Mutating an antibody Fv against a MafI family immunity protein

The target, a MafI family immunity protein or one domain of it: MDWDELNGKLRGVVLEVAHLLLPAEVQDIWEYIDYDEPGLAFETLCTQLHEHDSVVSADTVGRLREVGSAMDLEPRQWQILRVSN

The starting Fv, its heavy and light chains each numbered sequentially: VH: DVQLQESGPSLVKPSQTLSLTCSVTGDSYTNTNWSWIRKFPGNRLEYMGYVNFFQEGNYNPSLKSRISITRDTSKNQYYLDLNSVTTEDTATYYCANNALQYWGQGTLVTVSA VL: DIVLTQSPATLSVTPGNSVSLSCRASQSVDRKLHWYQQKSHESPRLLIKFASRSVSGIPSRFSGSGSGTDFTLSINSVETEDFGMYFCQQHENKPSTFGGGTKLEIK

Predicted starting complex, target first:
């Protein structure tokens, strides 16, 4: 996975779950992406999903795992999320 | 919170390589990219570049042949190498995150014979 | 490179009065224009991001406006701690560039 592919996958998952977050949180995430800070954007996304006690699909967790693993981020960030069946 | 500190020599001779270290402490920011910026005498700021998670540099074209920015994520340290310096490279050097929200204290580097 | 032209170069003001600082870009930077304060012996401090968005911990007397090529930083009721240098910065086009700065000083 190259840098452009990583950012594309990150943007896709943000769009998918943006409705689960406050508008200001979504804006902060997009700002991080715009600053070329996908690691901070990802961490913020996962943290805010968790703080809102959000429920996400298994496919969504899979996308988060793919992106987070590509950046060698701590797996706990997506592993603690509540998953729907 | 995050704290940034630049370190390295304060005096470098012309034609040598300027080498600086940015040390990041506080909250774990291993998932953050860090930039280098310099301020010349006379208050002119120049964005120098950054390095991403994949060790790929993104450099100001004016410095491209002379600059190298690298990272050691295990030490939470970021390095600037600027080759073949001249007196025109005399400046205060800062590290900052890519959003330029958190800045180091700055370190003055003088290039002089 | 995008050139950012700040005016005036120096602005003298009596505390309590309001001021506006200008930043003009040589081509459109959309809203990717940010404002910084730098006091003597300090590092730059982010005041306003994306032309007009507030930054946590920055007094509400600081505000920004504009888009495209013309941008303004406004300071309502200047306080003595506001004196120093002010820079605009764009990141629409690489390399990111800064304006030449405006010095805000006591009248």

Nothing here was measured: every structure and every effect on binding is a computed prediction.

1. After mutating heavy asparagine 31 to lysine, phenylalanine 53 to tryptophan and phenylalanine 54 to tyrosine, plus light phenylalanine 50 to leucine, predicted affinity fell sharply. Heavy Asn31 had hydrogen-bonded to the target's Leu40 and Glu43, the heavy phenylalanines had shared its Trp3, and light Phe50 had rested against its Glu31 and Tyr35. The variant had no reliable pose to show which change mattered, and the starting design remained the incumbent.

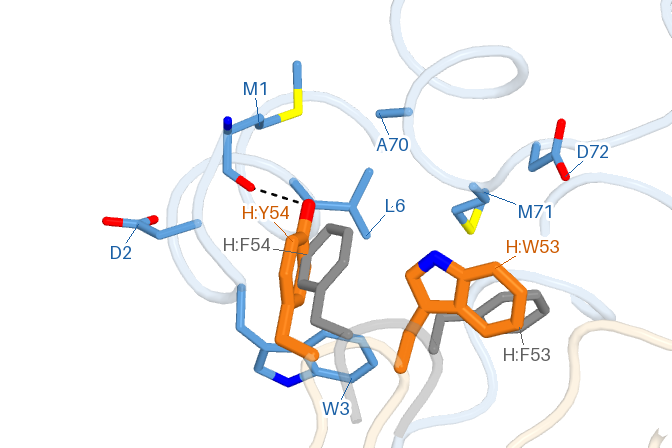
Heavy phenylalanine 53 to tryptophan and phenylalanine 54 to tyrosine near the target's Trp3, Leu6 and Met71, with old side chains gray, new ones orange and target residues blue. The close-ups each come from a single predicted structure, whose polar contacts are dashed; some don't hold up in repeat predictions, and the text doesn't count them.

2. Changing heavy asparagine 52 to isoleucine, phenylalanine 54 to tryptophan and alanine 99 to serine was predicted to destabilize the complex severely. The first two had lain against the target's Trp3, and heavy Ala99 against its Tyr35. Extra bulk or a new hydroxyl may have disturbed this packing, but the model could not place the variant with confidence.

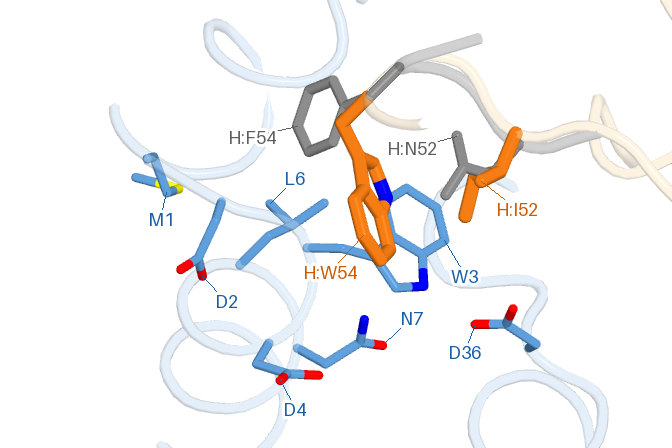
Heavy asparagine 52 to isoleucine and phenylalanine 54 to tryptophan near the target's Trp3 and Leu6, overlaid on the incumbent's pose.

3. Carrying heavy phenylalanine 54 to valine, heavy alanine 99 to isoleucine and light phenylalanine 50 to tyrosine, the binder was expected to attach far less firmly. Valine offered less reach toward the target's Asp2, Trp3 and Leu6, while the other two mutations added bulk beside its Tyr35. With no dependable pose, both remained only possible causes.

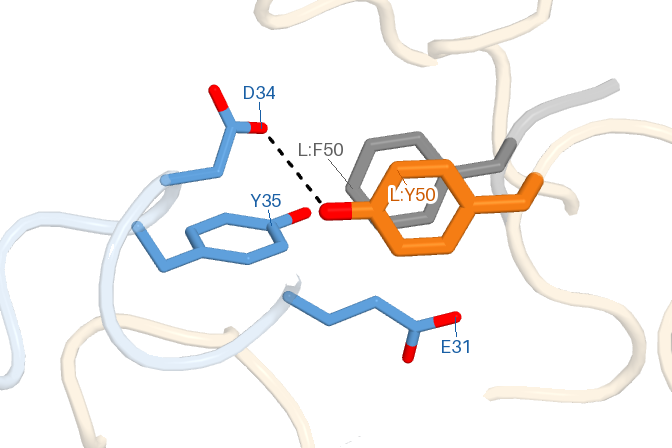
Light phenylalanine 50 to tyrosine beside the target's Glu31, Asp34 and Tyr35.

4. The next variant took heavy asparagine 31 to serine, tyrosine 50 to glutamine and asparagine 98 to aspartate, and light arginine 53 to tryptophan. Its predicted binding trailed the incumbent's badly, and its placement was uncertain. Light Arg53 had formed salt bridges with the target's Asp28 and Glu31, and heavy Asn98 had touched its Glu37. Removing a positive charge and adding a negative one probably suited this acidic surface poorly.

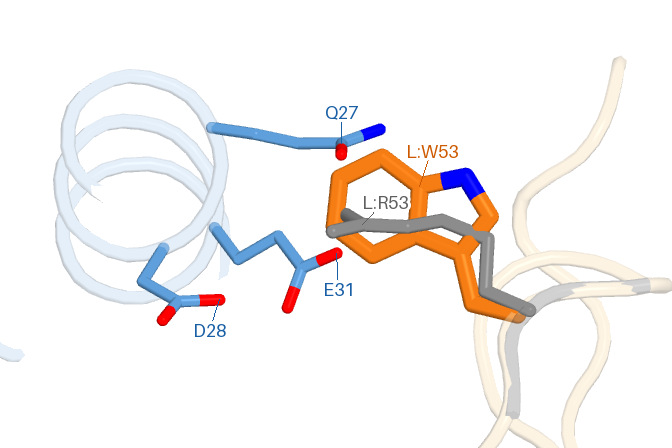
Light arginine 53 to tryptophan near the target's Gln27, Asp28 and Glu31, overlaid on the incumbent's pose.

5. With heavy threonine 32 changed to serine, asparagine 98 to proline, leucine 100 to phenylalanine and glutamine 101 to glutamate, the binder was predicted to bind about equally well. Heavy Ser32 traded packing on the target's Leu40 for a hydrogen bond to its Glu37. Heavy Pro98 gave up a backbone hydrogen bond to that glutamate but lay against it and Tyr35. The other two positions made no lasting contact. Gains and losses may have cancelled, and the incumbent stayed.

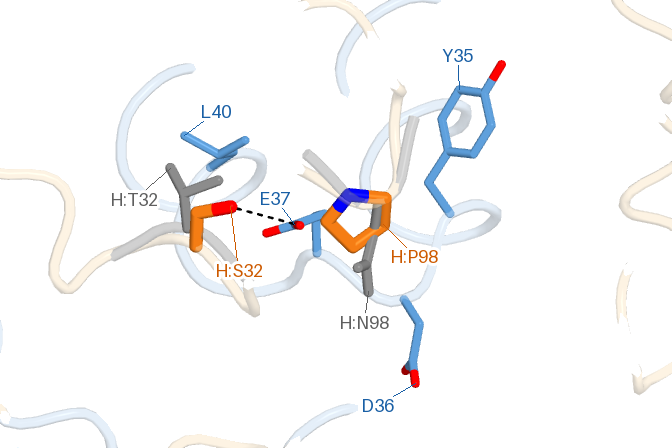
Heavy threonine 32 to serine and asparagine 98 to proline near the target's Tyr35, Glu37 and Leu40.

6. Following light histidine 34 to phenylalanine, phenylalanine 50 to lysine, arginine 53 to aspartate and histidine 91 to aspartate, computed affinity was much lower. Three of the original side chains had surrounded the target's Tyr35, and light Arg53 had paired with its Asp28 and Glu31. No convincing pose emerged, though repulsion between the new aspartates and the target's acids was a plausible cause.

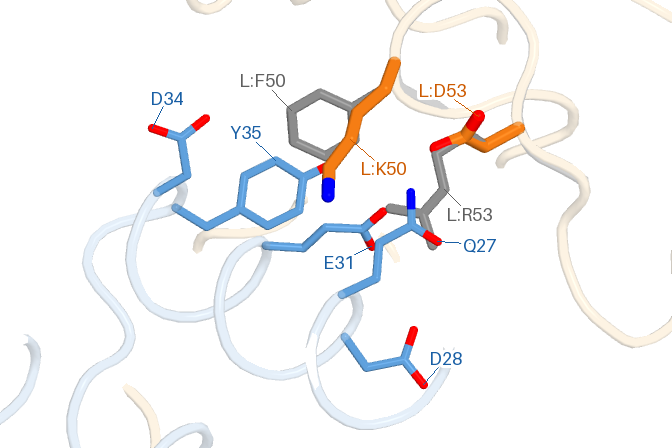
Light phenylalanine 50 to lysine and arginine 53 to aspartate near the target's Asp28, Glu31 and Tyr35, overlaid on the incumbent's pose.

7. Mutating heavy asparagine 31 to leucine, phenylalanine 53 to tryptophan and asparagine 98 to isoleucine, along with light phenylalanine 50 to valine, destabilized the modelled complex. Leucine could not repeat heavy Asn31's side-chain hydrogen bond to the target's Glu43, and valine had less surface to offer its Glu31 and Tyr35. The pose was too uncertain to confirm either explanation.

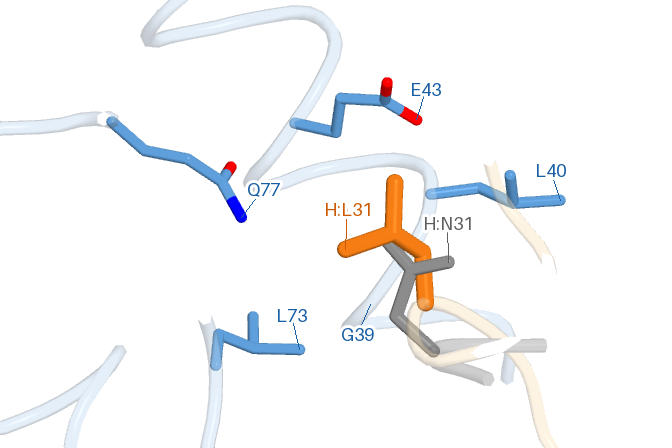
Heavy asparagine 31 to leucine near the target's Gly39, Leu40 and Glu43.

8. Carrying heavy phenylalanine 53 to leucine, phenylalanine 54 to leucine and asparagine 98 to proline, the binder was predicted to hold on more firmly, and it became the incumbent. Heavy Leu53 kept the target's Trp3 and Met71, while heavy Leu54 kept only Trp3. Heavy Pro98 lost contact with the target's Glu37, but neighbouring Ala99 and Leu100 now reached its Tyr32, and Leu100 also met its Leu40. The proline may have reshaped CDR-H3, although it had also appeared in variant 5 without a net gain.

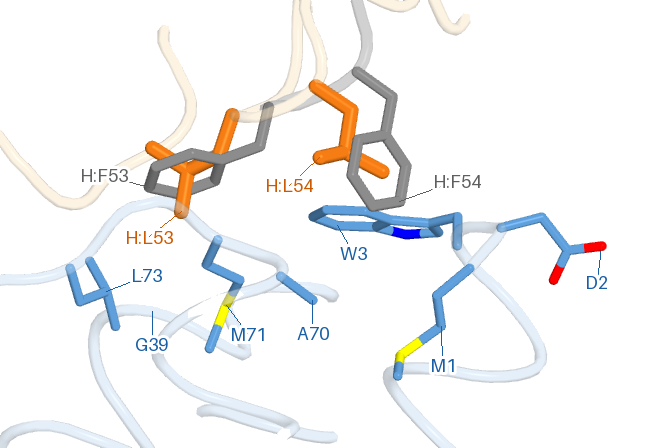
Heavy phenylalanines 53 and 54 to leucine beside the target's Trp3 and Met71.

9. Heavy threonine 32 to isoleucine, asparagine 33 to arginine, leucine 53 to phenylalanine and leucine 100 to valine gave predicted binding far behind the incumbent's. Heavy Arg33 kept a hydrogen bond to the backbone of the target's Asp36 but lost its hold on Glu37. Heavy Ile32 left the target's Leu40, heavy Val100 only grazed it, and heavy Phe53 swapped Met71 for Leu6. Adding a positive charge evidently did not make up for the poorer fit.

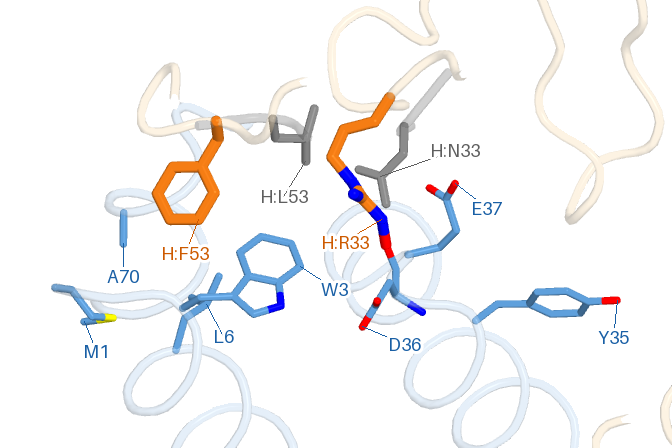
Heavy asparagine 33 to arginine and leucine 53 to phenylalanine near the target's Trp3, Asp36 and Glu37.

10. When heavy tyrosine 29 became lysine, and light arginine 31 became aspartate, histidine 91 serine and serine 96 tyrosine, the binder was expected to bind better. This variant took over as incumbent. Light Ser91 still touched the target's Tyr35, and light Tyr96 newly brushed Tyr35 and Asp36, perhaps using room the histidine had vacated. The other two made no steady contact, and salt bridges to the target's Asp28 and Asp34 were lost, so the contacts explained the gain only partly.

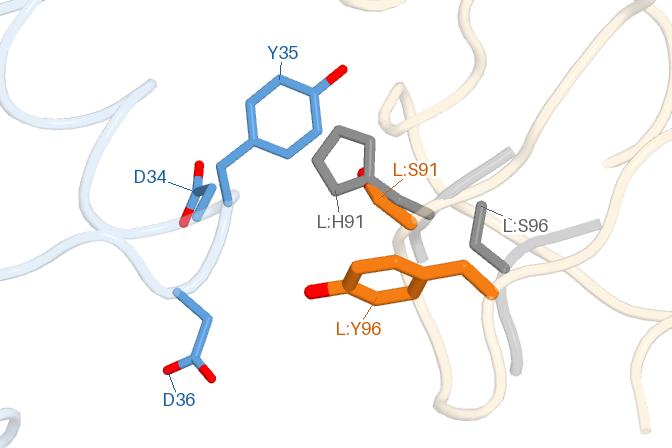
Light histidine 91 to serine and serine 96 to tyrosine near the target's Tyr35 and Asp36.

11. After heavy threonine 30 to arginine and glutamine 55 to glycine, predicted affinity was essentially unchanged. Neither position, in CDR-H1 and CDR-H2 respectively, held a steady contact with the target before or after. The arginine found no acidic partner, and the incumbent was kept.

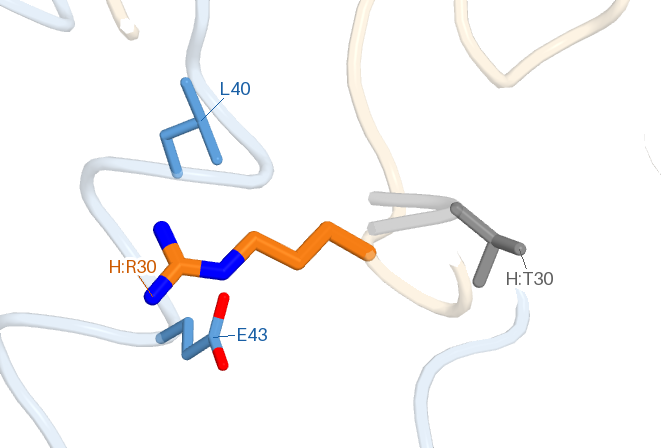
Heavy threonine 30 to arginine, with the target's Leu40 and Glu43.

12. Pairing heavy serine 28 to phenylalanine with glutamine 55 to glycine stabilized the predicted complex and gave a new incumbent. Neither residue steadily touched the target, but heavy Asn33 gained a hydrogen bond to the target's Glu37, heavy Leu54 reached its Met71, and light Tyr96 settled against its Tyr35. The effect was presumably indirect, through loop shape. Variant 11 had carried the same glycine without benefit, which hinted at the phenylalanine, though it was never tried alone.

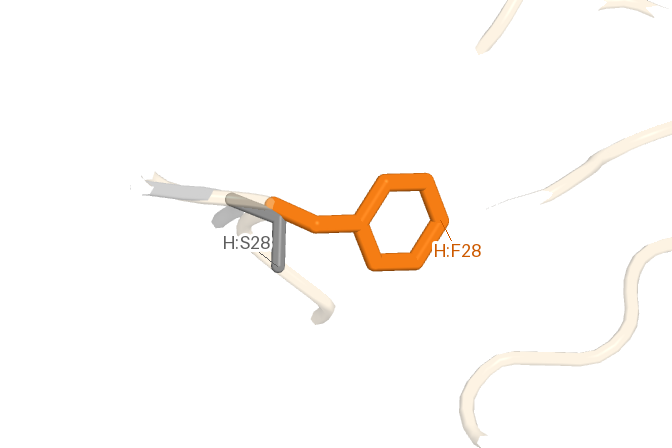
Heavy serine 28 to phenylalanine, with no target residue near enough to draw.

13. Carrying heavy leucine 54 to aspartate and asparagine 58 to arginine, with light lysine 49 to tyrosine and arginine 53 to methionine, the binder was predicted to attach much more weakly. Light Lys49 and Arg53 had both formed salt bridges with the target's Glu31, which neutral replacements could not do. Aspartate also seemed a poor match for the target's hydrophobic Trp3 and Met71, but there was no trustworthy pose to check.

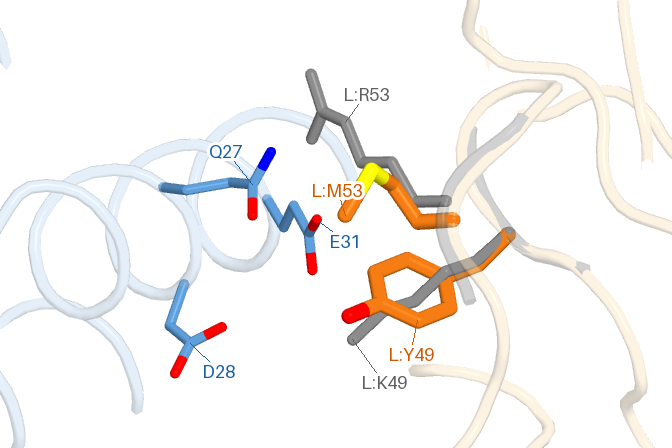
Light lysine 49 to tyrosine and arginine 53 to methionine near the target's Gln27, Asp28 and Glu31, overlaid on the incumbent's pose.

14. With heavy leucine 54 to glutamate, light lysine 94 to aspartate and light tyrosine 96 to histidine, computed binding fell well short of the incumbent's. Light Lys94 had formed a salt bridge with the target's Asp36, and the mutation put two negative charges side by side instead, a likely penalty. Heavy Tyr50 also lost its hydrogen bond to that aspartate. Heavy Glu54 kept the target's Trp3 but not Met71, while light His96 stayed on Tyr35.

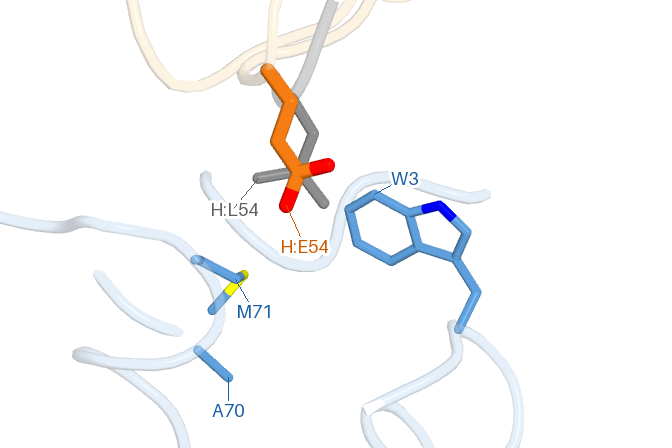
Heavy leucine 54 to glutamate near the target's Trp3, Ala70 and Met71.

15. Once heavy asparagine 52 became tryptophan and leucine 100 isoleucine, and light phenylalanine 50 became methionine and tyrosine 96 tryptophan, the binder was expected to bind far worse. The tryptophans added contacts, heavy Trp52 with the target's Leu6 and light Trp96 with its Asp36. However, heavy Leu53 lost the target's Trp3, heavy Ile100 only skimmed Leu40, and light Met50 let go of Asp34. Heavy-chain bonds to the target's Glu37 and Glu43 also disappeared, suggesting that the larger rings had displaced useful interactions.

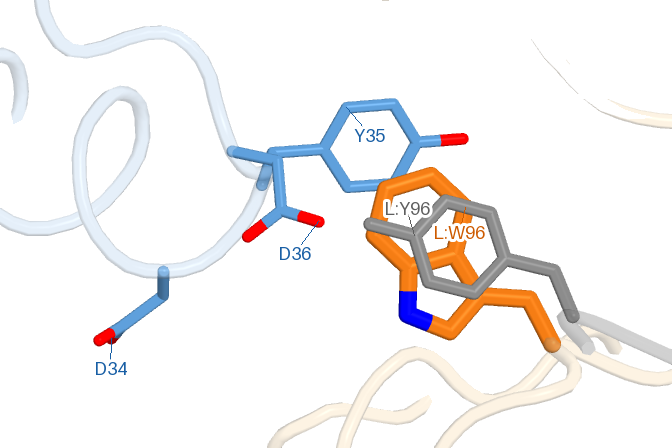
Light tyrosine 96 to tryptophan beside the target's Asp34, Tyr35 and Asp36.

16. Following heavy asparagine 31 to glutamate, heavy tyrosine 50 to phenylalanine and light tyrosine 96 to leucine, predicted affinity dropped steeply. Heavy Glu31 lost the hydrogen bonds to the target's Leu40 and Glu43, possibly repelled by the latter. Heavy Phe50 lacked the hydroxyl that had bonded to the target's Asp36, and light Leu96 no longer reached its Tyr35. All three had given up a contact, so none could be singled out.

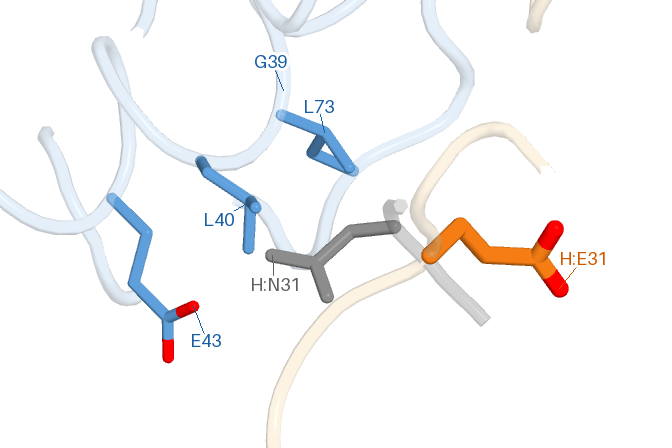
Heavy asparagine 31 to glutamate near the target's Gly39, Leu40 and Glu43.

17. Mutating heavy proline 98 to tryptophan, light arginine 53 to lysine and light lysine 94 to tyrosine greatly destabilized the modelled complex. The binder adopted a different pose. Heavy Trp98 lay against the target's Glu25, Asp28, Thr44 and Gln48, whereas the proline had touched Tyr35. The two light-chain positions lost their salt bridges to the target's Glu31 and Asp36. The tryptophan may have been too large for the original arrangement.

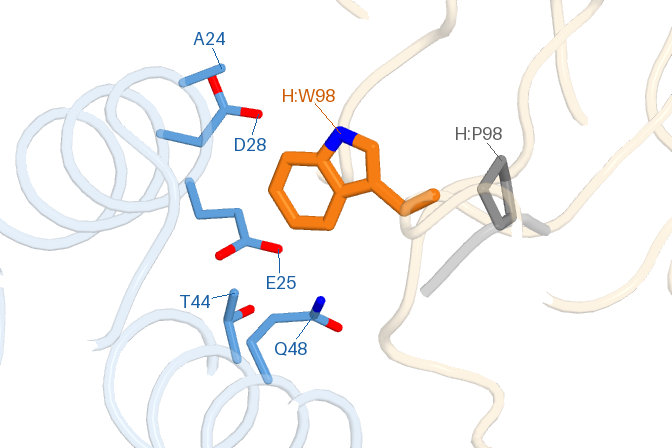
Heavy proline 98 to tryptophan near the target's Glu25, Asp28, Thr44 and Gln48, with the incumbent overlaid on the new pose.

The best design was variant 12, which combined its own mutations with those of variants 8 and 10. It had a confidently modelled interface and was predicted to bind far better than the start: VH: DVQLQESGPSLVKPSQTLSLTCSVTGDFKTNTNWSWIRKFPGNRLEYMGYVNLLGEGNYNPSLKSRISITRDTSKNQYYLDLNSVTTEDTATYYCANPALQYWGQGTLVTVSA VL: DIVLTQSPATLSVTPGNSVSLSCRASQSVDDKLHWYQQKSHESPRLLIKFASRSVSGIPSRFSGSGSGTDFTLSINSVETEDFGMYFCQQSENKPYTFGGGTKLEIK

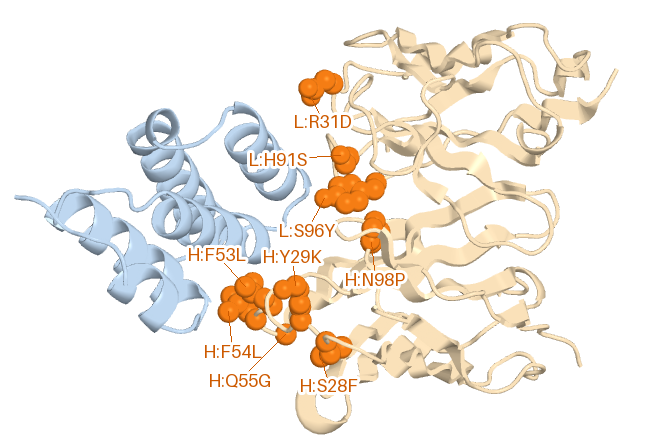
The final complex, with the target pale blue, the binder pale orange and side chains that differ from the start as orange spheres.

The predictions favored a binder that met the target's acids with positive charges and hydrogen-bond donors. Light Lys49 and Arg53 paired with the target's Glu31, light Lys94 and heavy Tyr50 with its Asp36, heavy Thr32 and Asn33 with its Glu37, and heavy Lys29 and Asn31 with its Glu43.

The hydrophobic patches appeared to prefer a close fit over sheer size. Leucines at heavy 53 and 54 covered the target's Trp3 and Met71, and heavy Leu100 met its Leu40. Compact heavy Pro98, heavy Ala99 and light Ser91 surrounded its Tyr35, together with the ring of light Tyr96, while light Phe50 lay against its Glu31 and Asp34.

The predictions disfavored acidic residues facing the target's acids or its Trp3 patch, loss of the salt bridges to Glu31 and Asp36, replacement of heavy Asn31, and tryptophans at the interface. Because every variant combined mutations, these preferences were inferred from groups of changes and remain less certain for any single residue.